Editing a helical minibinder against a DUF2000 domain protein

Target, a DUF2000 domain-containing protein from Actinomycetes: MQTKVALVLREDLPTAHAANTSAVLALSLGGRIGDSVGRDGEDASGGVHPGLNTHPIPVLTASAQELHLLLERARTTEGVQFVSLTETARRARDYEDYLTDLKATGAEELEYLGVIVHGPRSSVSRLTRRFSLL

Starting binder, 73 residues: SEEELDRDQELLFELVGKFQFGGADADTFRRYEEAKERMAAHKREYDALAEEIAPGVSEFDALALAEDELDRQ

Folding the sequences together gives this model.
Amino acid sequence: MQTKVALVLREDLPTAHAANTSAVLALSLGGRIGDSVGRDGEDASGGVHPGLNTHPIPVLTASAQELHLLLERARTTEGVQFVSLTETARRARDYEDYLTDLKATGAEELEYLGVIVHGPRSSVSRLTRRFSLL
Amino acid sequence: SEEELDRDQELLFELVGKFQFGGADADTFRRYEEAKERMAAHKREYDALAEEIAPGVSEFDALALAEDELDRQ
Repeated sequence: MQTKVALVLREDLPTAHAANTSAVLALSLGGRIGDSVGRDGEDASGGVHPGLNTHPIPVLTASAQELHLLLERARTTEGVQFVSLTETARRARDYEDYLTDLKATGAEELEYLGVIVHGPRSSVSRLTRRFSLL
Repeated sequence: SEEELDRDQELLFELVGKFQFGGADADTFRRYEEAKERMAAHKREYDALAEEIAPGVSEFDALALAEDELDRQ
């Protein structure tokens, strides 16, 4: 069974934010899906290189409302896992404040910075095929 | 069309895979930029339809309805 990973960033993020958002989402997803990392390698001098992620990860862009729609559809799509990053998380001083602030924020009030999805090839394609490429 | 979007997605995953493994070269980057242009064109069509719908419904609903309409094509 072939699975795919796609990352969708809020359009117009400054480069540093886009890079950080991508890294946070990829690391978080990696912890959930497992088996994404290949074997360690060895160079010609005998140096060991830890394994790398084996999934191609297209990076796409979307508006705030498109990210909301994506998440709603991902939640109802069988076999799809996702992680999102919100301004609520970015603004928080630590993880516990993030959880407190998130509890106080309604779904319609959330401002997404990005979403990463993993699942069956056809599901991920359907969820992300209408977004722009970064 | 739905078939064109699916082929563009297949190509996208292939090209991005080459950035990581597979010997990406100038041709790979050129094909990536061409795919980006086609995807931008499809995005403009989607945005235009959603904007046409929006005066009567929320932005969220307009986006969902536009997506459903284009999927029927």

The binder lays three helices against the target. Helix 1 runs from target Arg129 and Arg130 past Lys4 to the loop around Pro56 and Pro58. Helix 2 covers target Leu133, and helix 3 meets the target helix spanning Gln65 to Arg73.

All structures and outcomes here come from prediction, with no affinity measured. Each mutant is built on the parent sequence, the best design so far, and its edits are dropped unless it becomes the new parent. Edited residues are the binder's, and the partners they contact are the target's.

Mutant 1 combines Phe13 to Asp, Phe21 to Gln and Phe60 to Glu. The rings touch target Lys4 and Pro58, Leu52, and His68, Leu69 and Glu72, respectively. The modelled interaction is about unchanged. Asp13 forms salt bridges with Lys4 and Arg121, Gln21 hydrogen-bonds to the Thr54 backbone, and Glu60 keeps Leu69 but nears the like-charged Glu72. Polar gains may offset the lost aromatic contact.

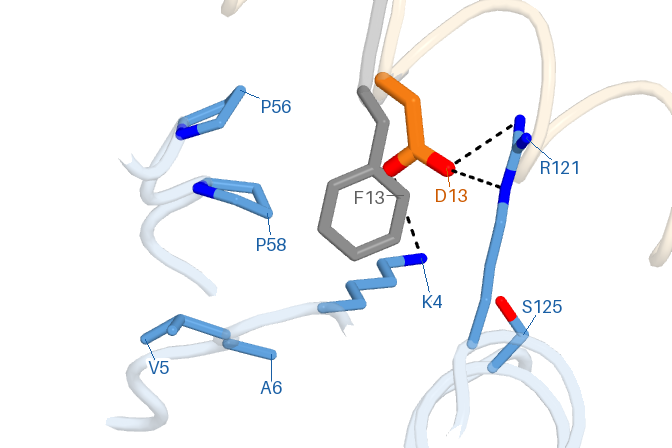
Binder Phe13 to Asp near target Lys4, Pro58 and Arg121, with the old side chain gray, the new one orange and target residues blue. In every panel, a dashed line is a polar contact in that particular model; the text follows the consensus of the predictions, so the two can differ.

Mutant 2 carries Glu2 to Gln and Tyr46 to Val. Glu2 pairs with target Arg129, while Tyr46 grazes Glu66, Leu69 and Arg130. It underperforms in silico. The model cannot place it reliably, so lost charge at position 2 is only a possible cause.

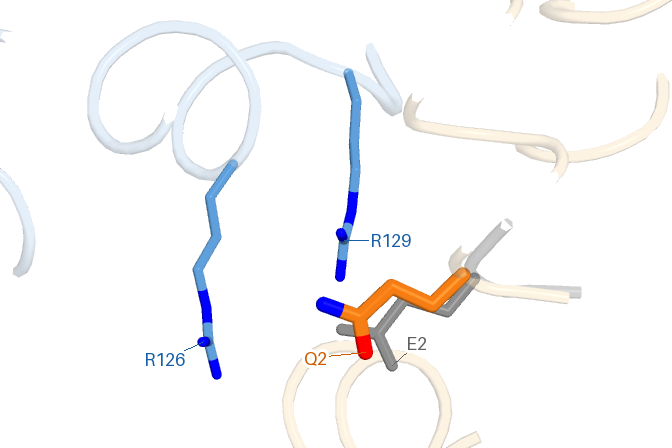
Binder Glu2 to Gln, with target Arg126 and Arg129.

Mutant 3 takes Leu12 to Phe, Phe60 to Pro and Leu70 to Phe. Leu12 lies against target Pro58 and Leu133, Phe60 against the Leu69 patch, and Leu70 against Arg130. The edits are predicted to weaken binding. No dependable complex emerges; the rings may crowd their sites, or proline may disturb helix 3.

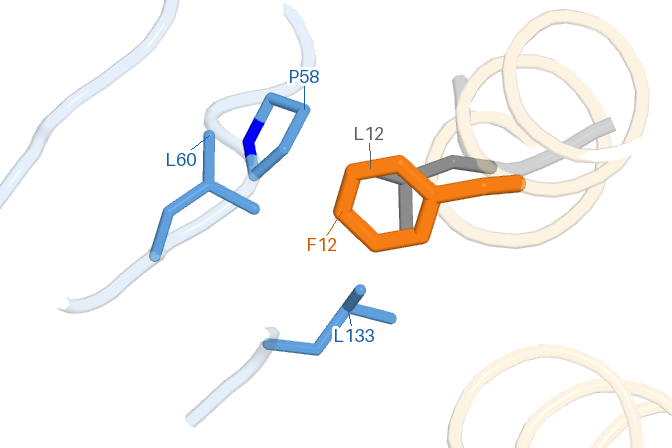
Binder Leu12 to Phe, with target Pro58, Leu60 and Leu133.

Mutant 4 has Glu10 to Asp, Phe21 to Gln and Ala64 to Ile, at positions touching target Arg121, Leu52 and Leu69, respectively. The modelled interaction gets stronger, and this becomes the parent sequence. Asp10 keeps the salt bridge, and Ile64 offers Leu69 more hydrophobic surface. Gln21 bonds to the Thr54 backbone, while binder Gln20 moves from the backbone of Asn53 to that of His55. A better fit at the loop or at Leu69 could explain the gain.

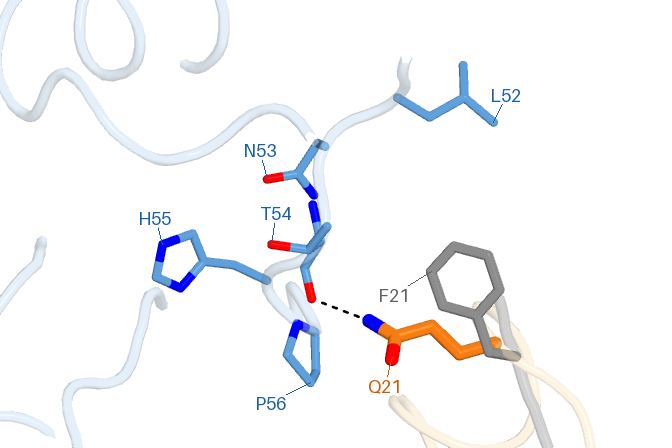
Binder Phe21 to Gln, with the target loop from Leu52 to Pro56.

Mutant 5 tries Phe13 to Tyr, Gly17 to Phe and Met39 to Leu. Phe13 touches target Lys4, Val5 and Pro58, Gly17 skims Pro56, and Met39 rests on Leu133. It is far less likely to bind, by the model. Tyr13 bonds to the Val5 backbone, Leu39 keeps Leu133 and Phe17 meets Pro56, but binder Gln21 loses Thr54. Bulk at position 17 may push the loop away.

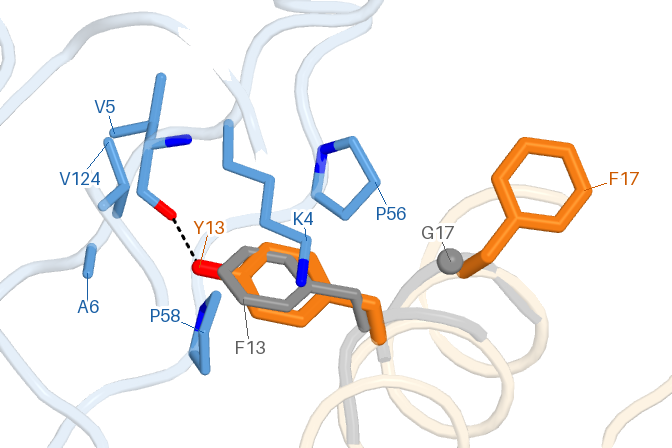
Binder Phe13 to Tyr and Gly17 to Phe, with target Lys4, Val5, Pro56 and Pro58.

Mutant 6 pairs Leu12 to Met, against target Pro58 and Leu133, with Glu67 to Phe, where the acid bridges to Arg73. It is inferior by the score. Met12 keeps both partners, and Phe67 lies against Arg73 and Arg130. Removing an acid between arginines may be the cost, although binder Asp68 picks up a bridge to Arg73.

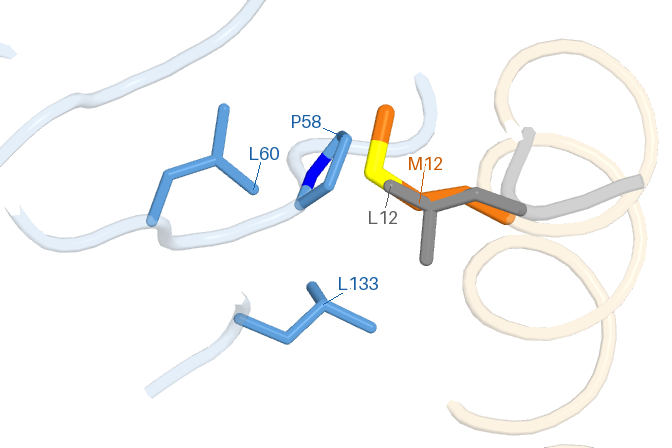
Binder Leu12 to Met, with target Pro58, Leu60 and Leu133.

In mutant 7 the edits are Glu2 to Trp, Asp10 to Glu and Tyr46 to Leu. The acids pair with target Arg129 and Arg121, respectively, and Tyr46 touches Arg130. The modelled interaction gets weaker. Glu10 adds a bridge to Lys4 and Leu46 retains Arg130, but Trp2 meets Arg129 without a charge. Binder Leu5 and Leu70 both lose Arg130, which may outweigh the gains.

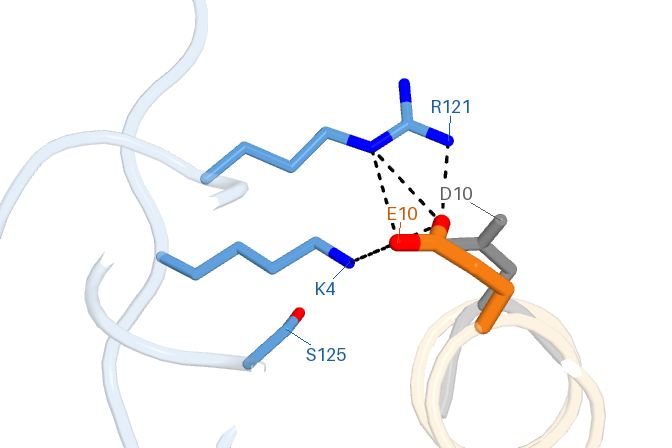
Binder Asp10 to Glu, with target Lys4, Arg121 and Ser125.

Mutant 8 makes Phe13 to Gln, beside target Lys4, Val5 and Pro58, and Ile64 to Met, on Leu69. It performs about like the parent sequence in silico. Gln13 touches Lys4 and Pro56, and Met64 stays on Leu69. Position 13 seems not to need a ring.

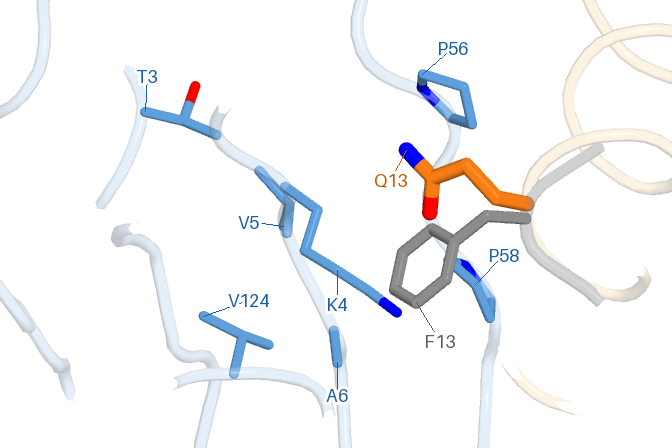
Binder Phe13 to Gln, with target Lys4, Val5, Pro56 and Pro58.

Mutant 9 consists of Leu5 to Ala and Leu70 to Ala. Both leucines touch target Arg130, and Leu5 also touches Arg129. The pair is predicted to weaken binding greatly, and the binder's placement becomes uncertain. Arginine has a hydrocarbon stem beneath its charged tip, and alanine is probably too short to cover it.

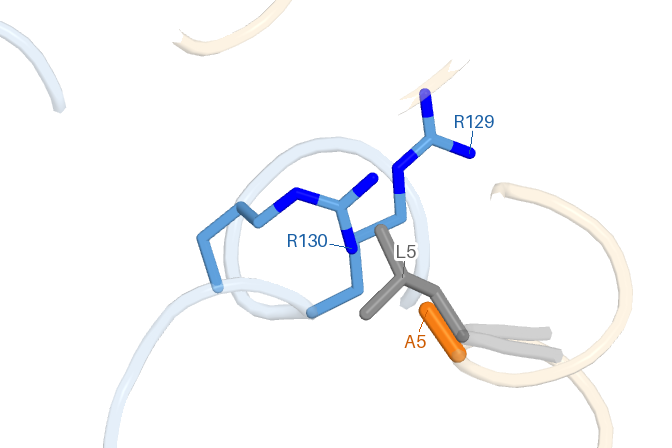
Binder Leu5 to Ala, with target Arg129 and Arg130.

Mutant 10 joins Gly17 to Ala, at the edge of target Pro56, with Leu63 to Val, against Gln65 and Glu66. It is far inferior by the score. There is no trustworthy structure to read. Even a methyl might crowd the loop, or valine, shorter and less suited to helices, might loosen helix 3.

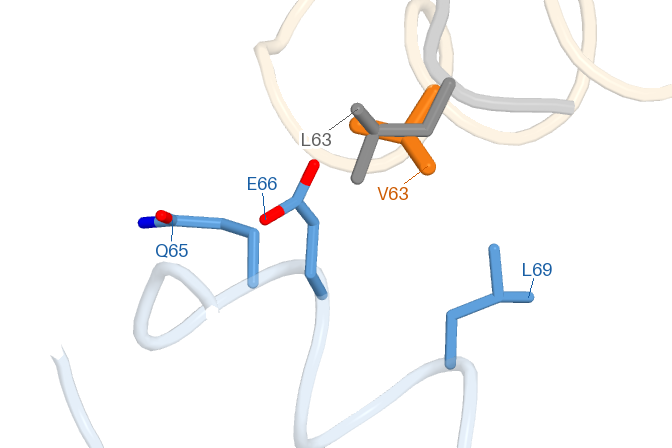
Binder Leu63 to Val, with target Gln65, Glu66 and Leu69.

Mutant 11 introduces Asp6 to Leu and Phe13 to Asp. Asp6 bridges to target Arg129, and Phe13 touches Lys4, Val5 and Pro58. It outperforms the parent sequence in silico and replaces it. Leu6 lies along Ser125 and Arg129, while Asp13 pairs with Lys4 and Arg121. Other binder acids still serve Arg129, so nonpolar cover may be worth more at position 6 than another charge, though either edit could be responsible.

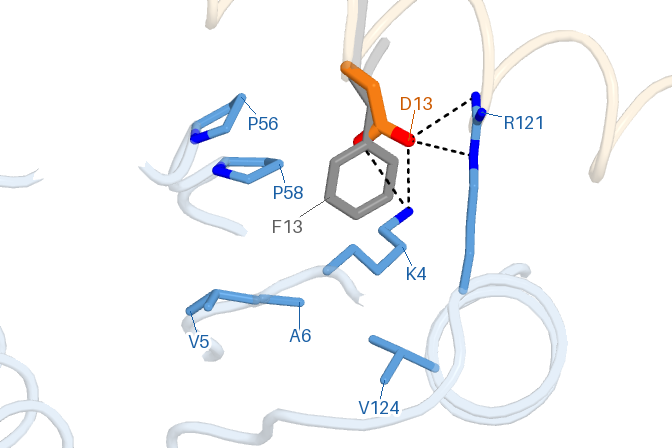
Binder Phe13 to Asp, with target Lys4, Val5, Pro58 and Arg121.

Mutant 12 brings Ala35 to Leu, which has no lasting target contact, and Phe60 to Glu, against target His68, Leu69 and Glu72. It is more likely to bind, by the model, and becomes the parent sequence. Leu35 also stays off the target. Glu60 keeps Leu69 but sits near Glu72, and binder Asp13 trades its salt bridges for contact with Pro56. These contacts do not explain the gain; leucine might steady the binder's own fold.

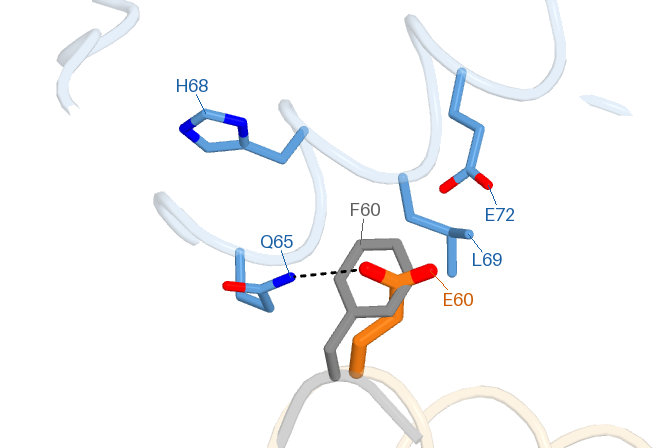
Binder Phe60 to Glu, with target Gln65, His68, Leu69 and Glu72.

Mutant 13 contains Leu5 to Val, Glu59 to Pro and Asp68 to Glu. Leu5 covers target Arg129 and Arg130, Glu59 touches Gln65, and Asp68 has no regular partner. The modelled interaction gets much weaker. Val5 only brushes Arg129, Pro59 scarcely reaches Gln65, and Glu68 stays unpaired. Binder Leu6 also loses Ser125 and Arg126, suggesting that shortening position 5 unseats this end of helix 1.

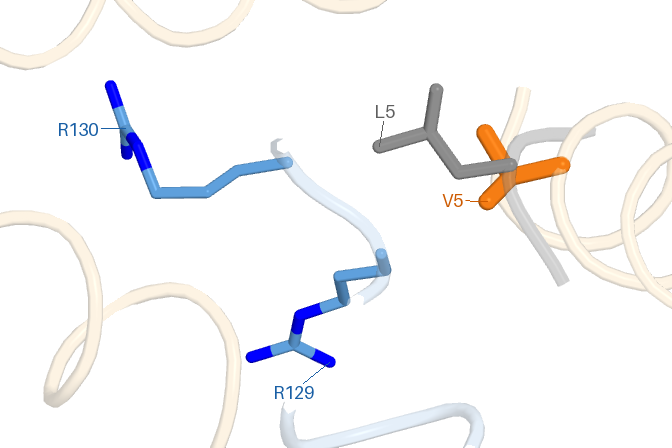
Binder Leu5 to Val, with target Arg129 and Arg130.

Mutant 14 uses Gly17 to Asn, Met39 to Ser and Leu70 to Ala, at positions facing target Pro56, Leu133 and Arg130, respectively. It underperforms in silico. Asn17 meets Pro56, Ser39 bonds to the Leu133 backbone, and Ala70 hardly reaches Arg130. The new hydrogen bond probably cannot repay the lost hydrophobic contact.

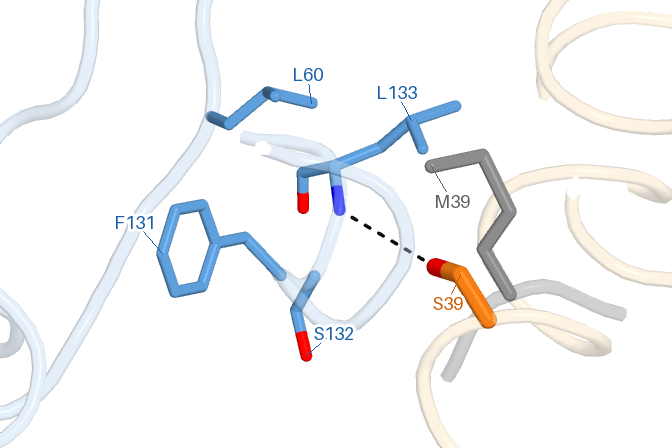
Binder Met39 to Ser, with target Leu60, Ser132 and Leu133.

Mutant 15 sets Gly17 to Phe, beside target Pro56, and Asp47 to Tyr, where the acid lies near the like-charged Glu66. It is less likely to bind, by the model. Tyr47 replaces that repulsion with a hydrogen bond, and Phe17 rests on Pro56, which binder Asp13 leaves. Suspicion falls on position 17, since every mutant enlarging it has scored lower, though always with other edits.

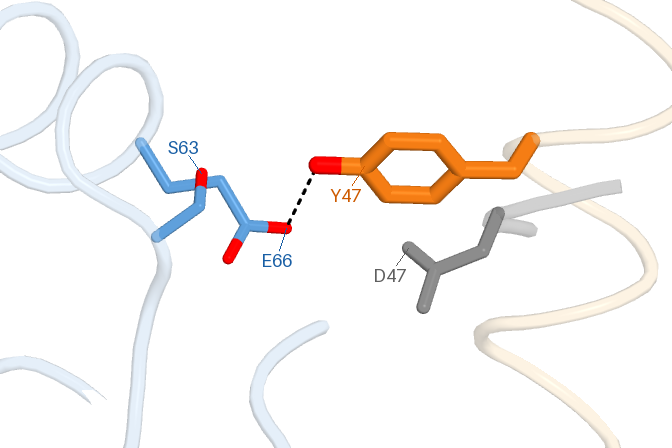
Binder Asp47 to Tyr, with target Ser63 and Glu66.

Mutant 16 applies Leu6 to Asp and Glu67 to Ser. Leu6 touches target Ser125, Arg126 and Arg129, and Glu67 pairs with Arg73. These edits are predicted to weaken binding. Asp6 regains its bridge to Arg129, and Ser67 hydrogen-bonds to Arg130. The result fits a preference for leucine at position 6, but the lost Arg73 bridge could also account for it.

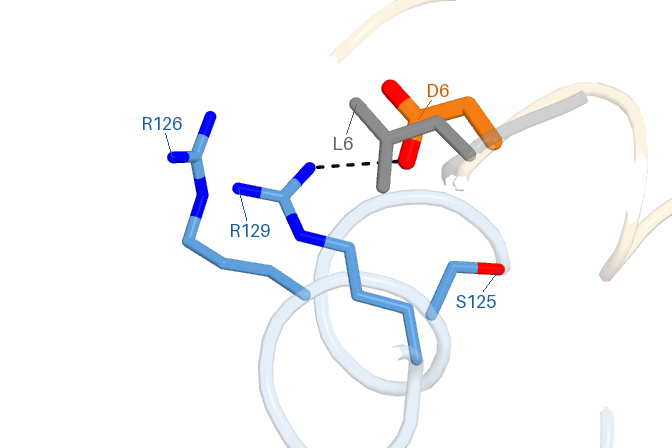
Binder Leu6 to Asp, with target Ser125, Arg126 and Arg129.

Mutant 17 groups Gln9 to Asp, Glu59 to Leu and Asp71 to Leu. Gln9 touches target Ser125 and Arg129 and bonds to Thr128, Glu59 touches Gln65, and Asp71 bridges to Arg129 and Arg130. By the score it is much inferior. Asp9 turns to Lys4 and Ser125, Leu59 keeps Gln65, and Leu71 merely leans on Arg129. With binder Leu5 also losing Arg130, the hold on the arginine pair appears to loosen.

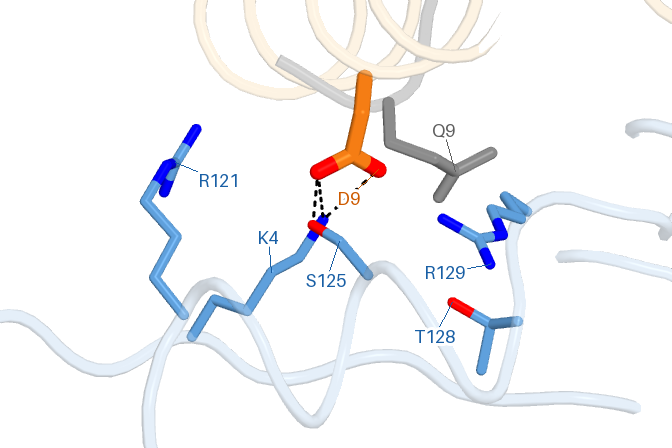
Binder Gln9 to Asp, with target Lys4, Ser125, Thr128 and Arg129.

Mutant 18 couples Gln9 to Lys, beside target Ser125, Thr128 and Arg129, with Lys43 to Arg, where the lysine pairs with Glu66. The modelled interaction weakens. Yet Arg43 keeps Glu66, adds a bridge to target Glu11 and bonds to Thr61 and Ser132, while Lys9 bonds to the Thr128 backbone. The contacts do not account for the decline, though Lys9 puts a positive charge on an already basic surface.

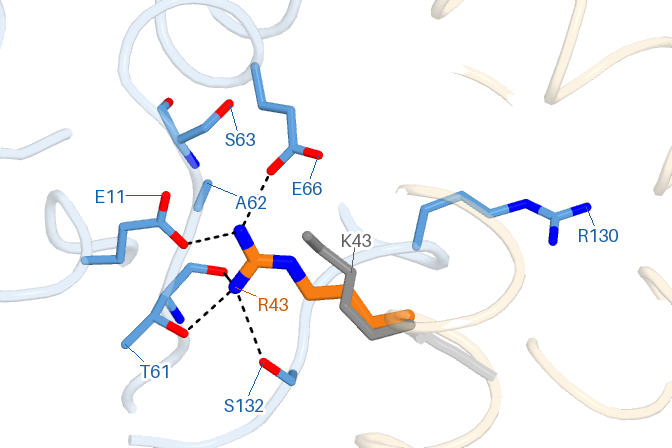
Binder Lys43 to Arg, with target Glu11, Thr61, Glu66 and Ser132.

Mutant 19 has Gln20 to Phe, Glu60 to Thr and Asp71 to Ala. Gln20 bonds to the backbone of target His55 and Ile57, Glu60 touches Leu69, and Asp71 pairs with Arg129 and Arg130. It underperforms the parent sequence in silico. Thr60 bonds to Gln65, but Phe20 only grazes Asn53 and Ala71 is marginal at Arg130. Losing polar anchors at both ends of the site is the likely cause.

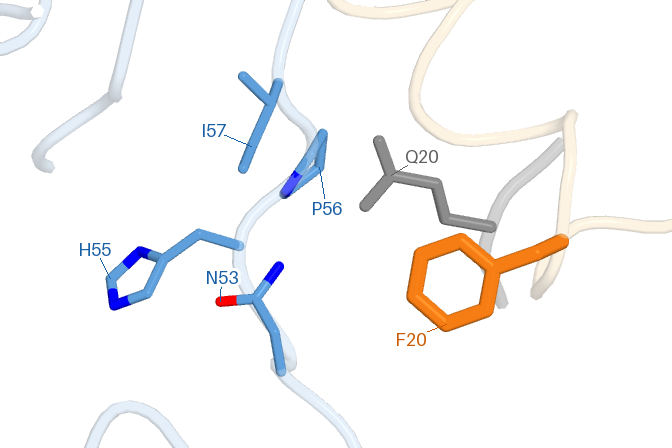
Binder Gln20 to Phe, with target Asn53, His55, Pro56 and Ile57.

The best design overall is mutant 12, far superior to the start by the score and with a confidently predicted interface. It carries Asp6 to Leu, Glu10 to Asp, Phe13 to Asp, Phe21 to Gln, Ala35 to Leu, Phe60 to Glu and Ala64 to Ile.

Final binder: SEEELLRDQDLLDELVGKFQQGGADADTFRRYEELKERMAAHKREYDALAEEIAPGVSEEDALILAEDELDRQ

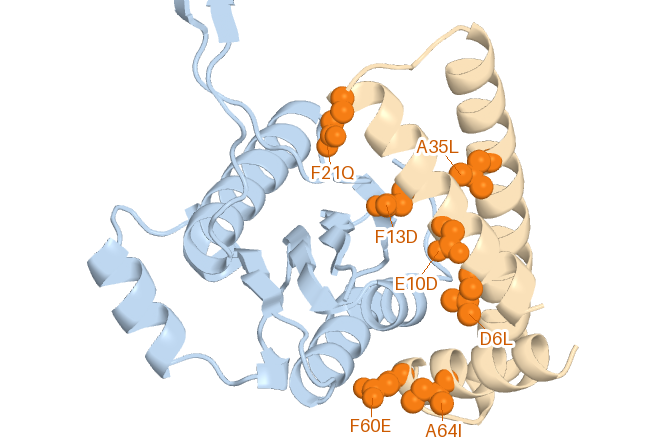
The final complex, with the target pale blue, the binder pale orange and side chains that differ from the start as orange spheres.

Because edits always came together, the preferences at single positions are inferences. Around target Arg129 and Arg130, the predictions favor acids for the charged tips, at binder positions 2 and 71, and leucines for the stems, at 5, 6 and 70. Binder Gln9 adds a neutral hydrogen bond to Thr128, while Asp10 and Glu67 pair with target Arg121 and Arg73.

Binder Leu12, Val16, Tyr32 and Met39 supply nonpolar cover for the patch formed by target Pro58 and Leu133, and Leu63 and Ile64 do so for Leu69. At the target's Pro56 loop, the predictions favor glycine at binder position 17 and a glutamine at 20 that can bond to backbone. Positions 13, 21 and 60 accept polar residues in place of phenylalanine.

The predictions disfavor shortening Leu5 or Leu70, enlarging Gly17, replacing Gln9 with a charged residue, removing the acids at 2, 67 or 71, and putting proline at 59 or 60. New hydrogen bonds and salt bridges elsewhere do not rescue the mutants that make such edits.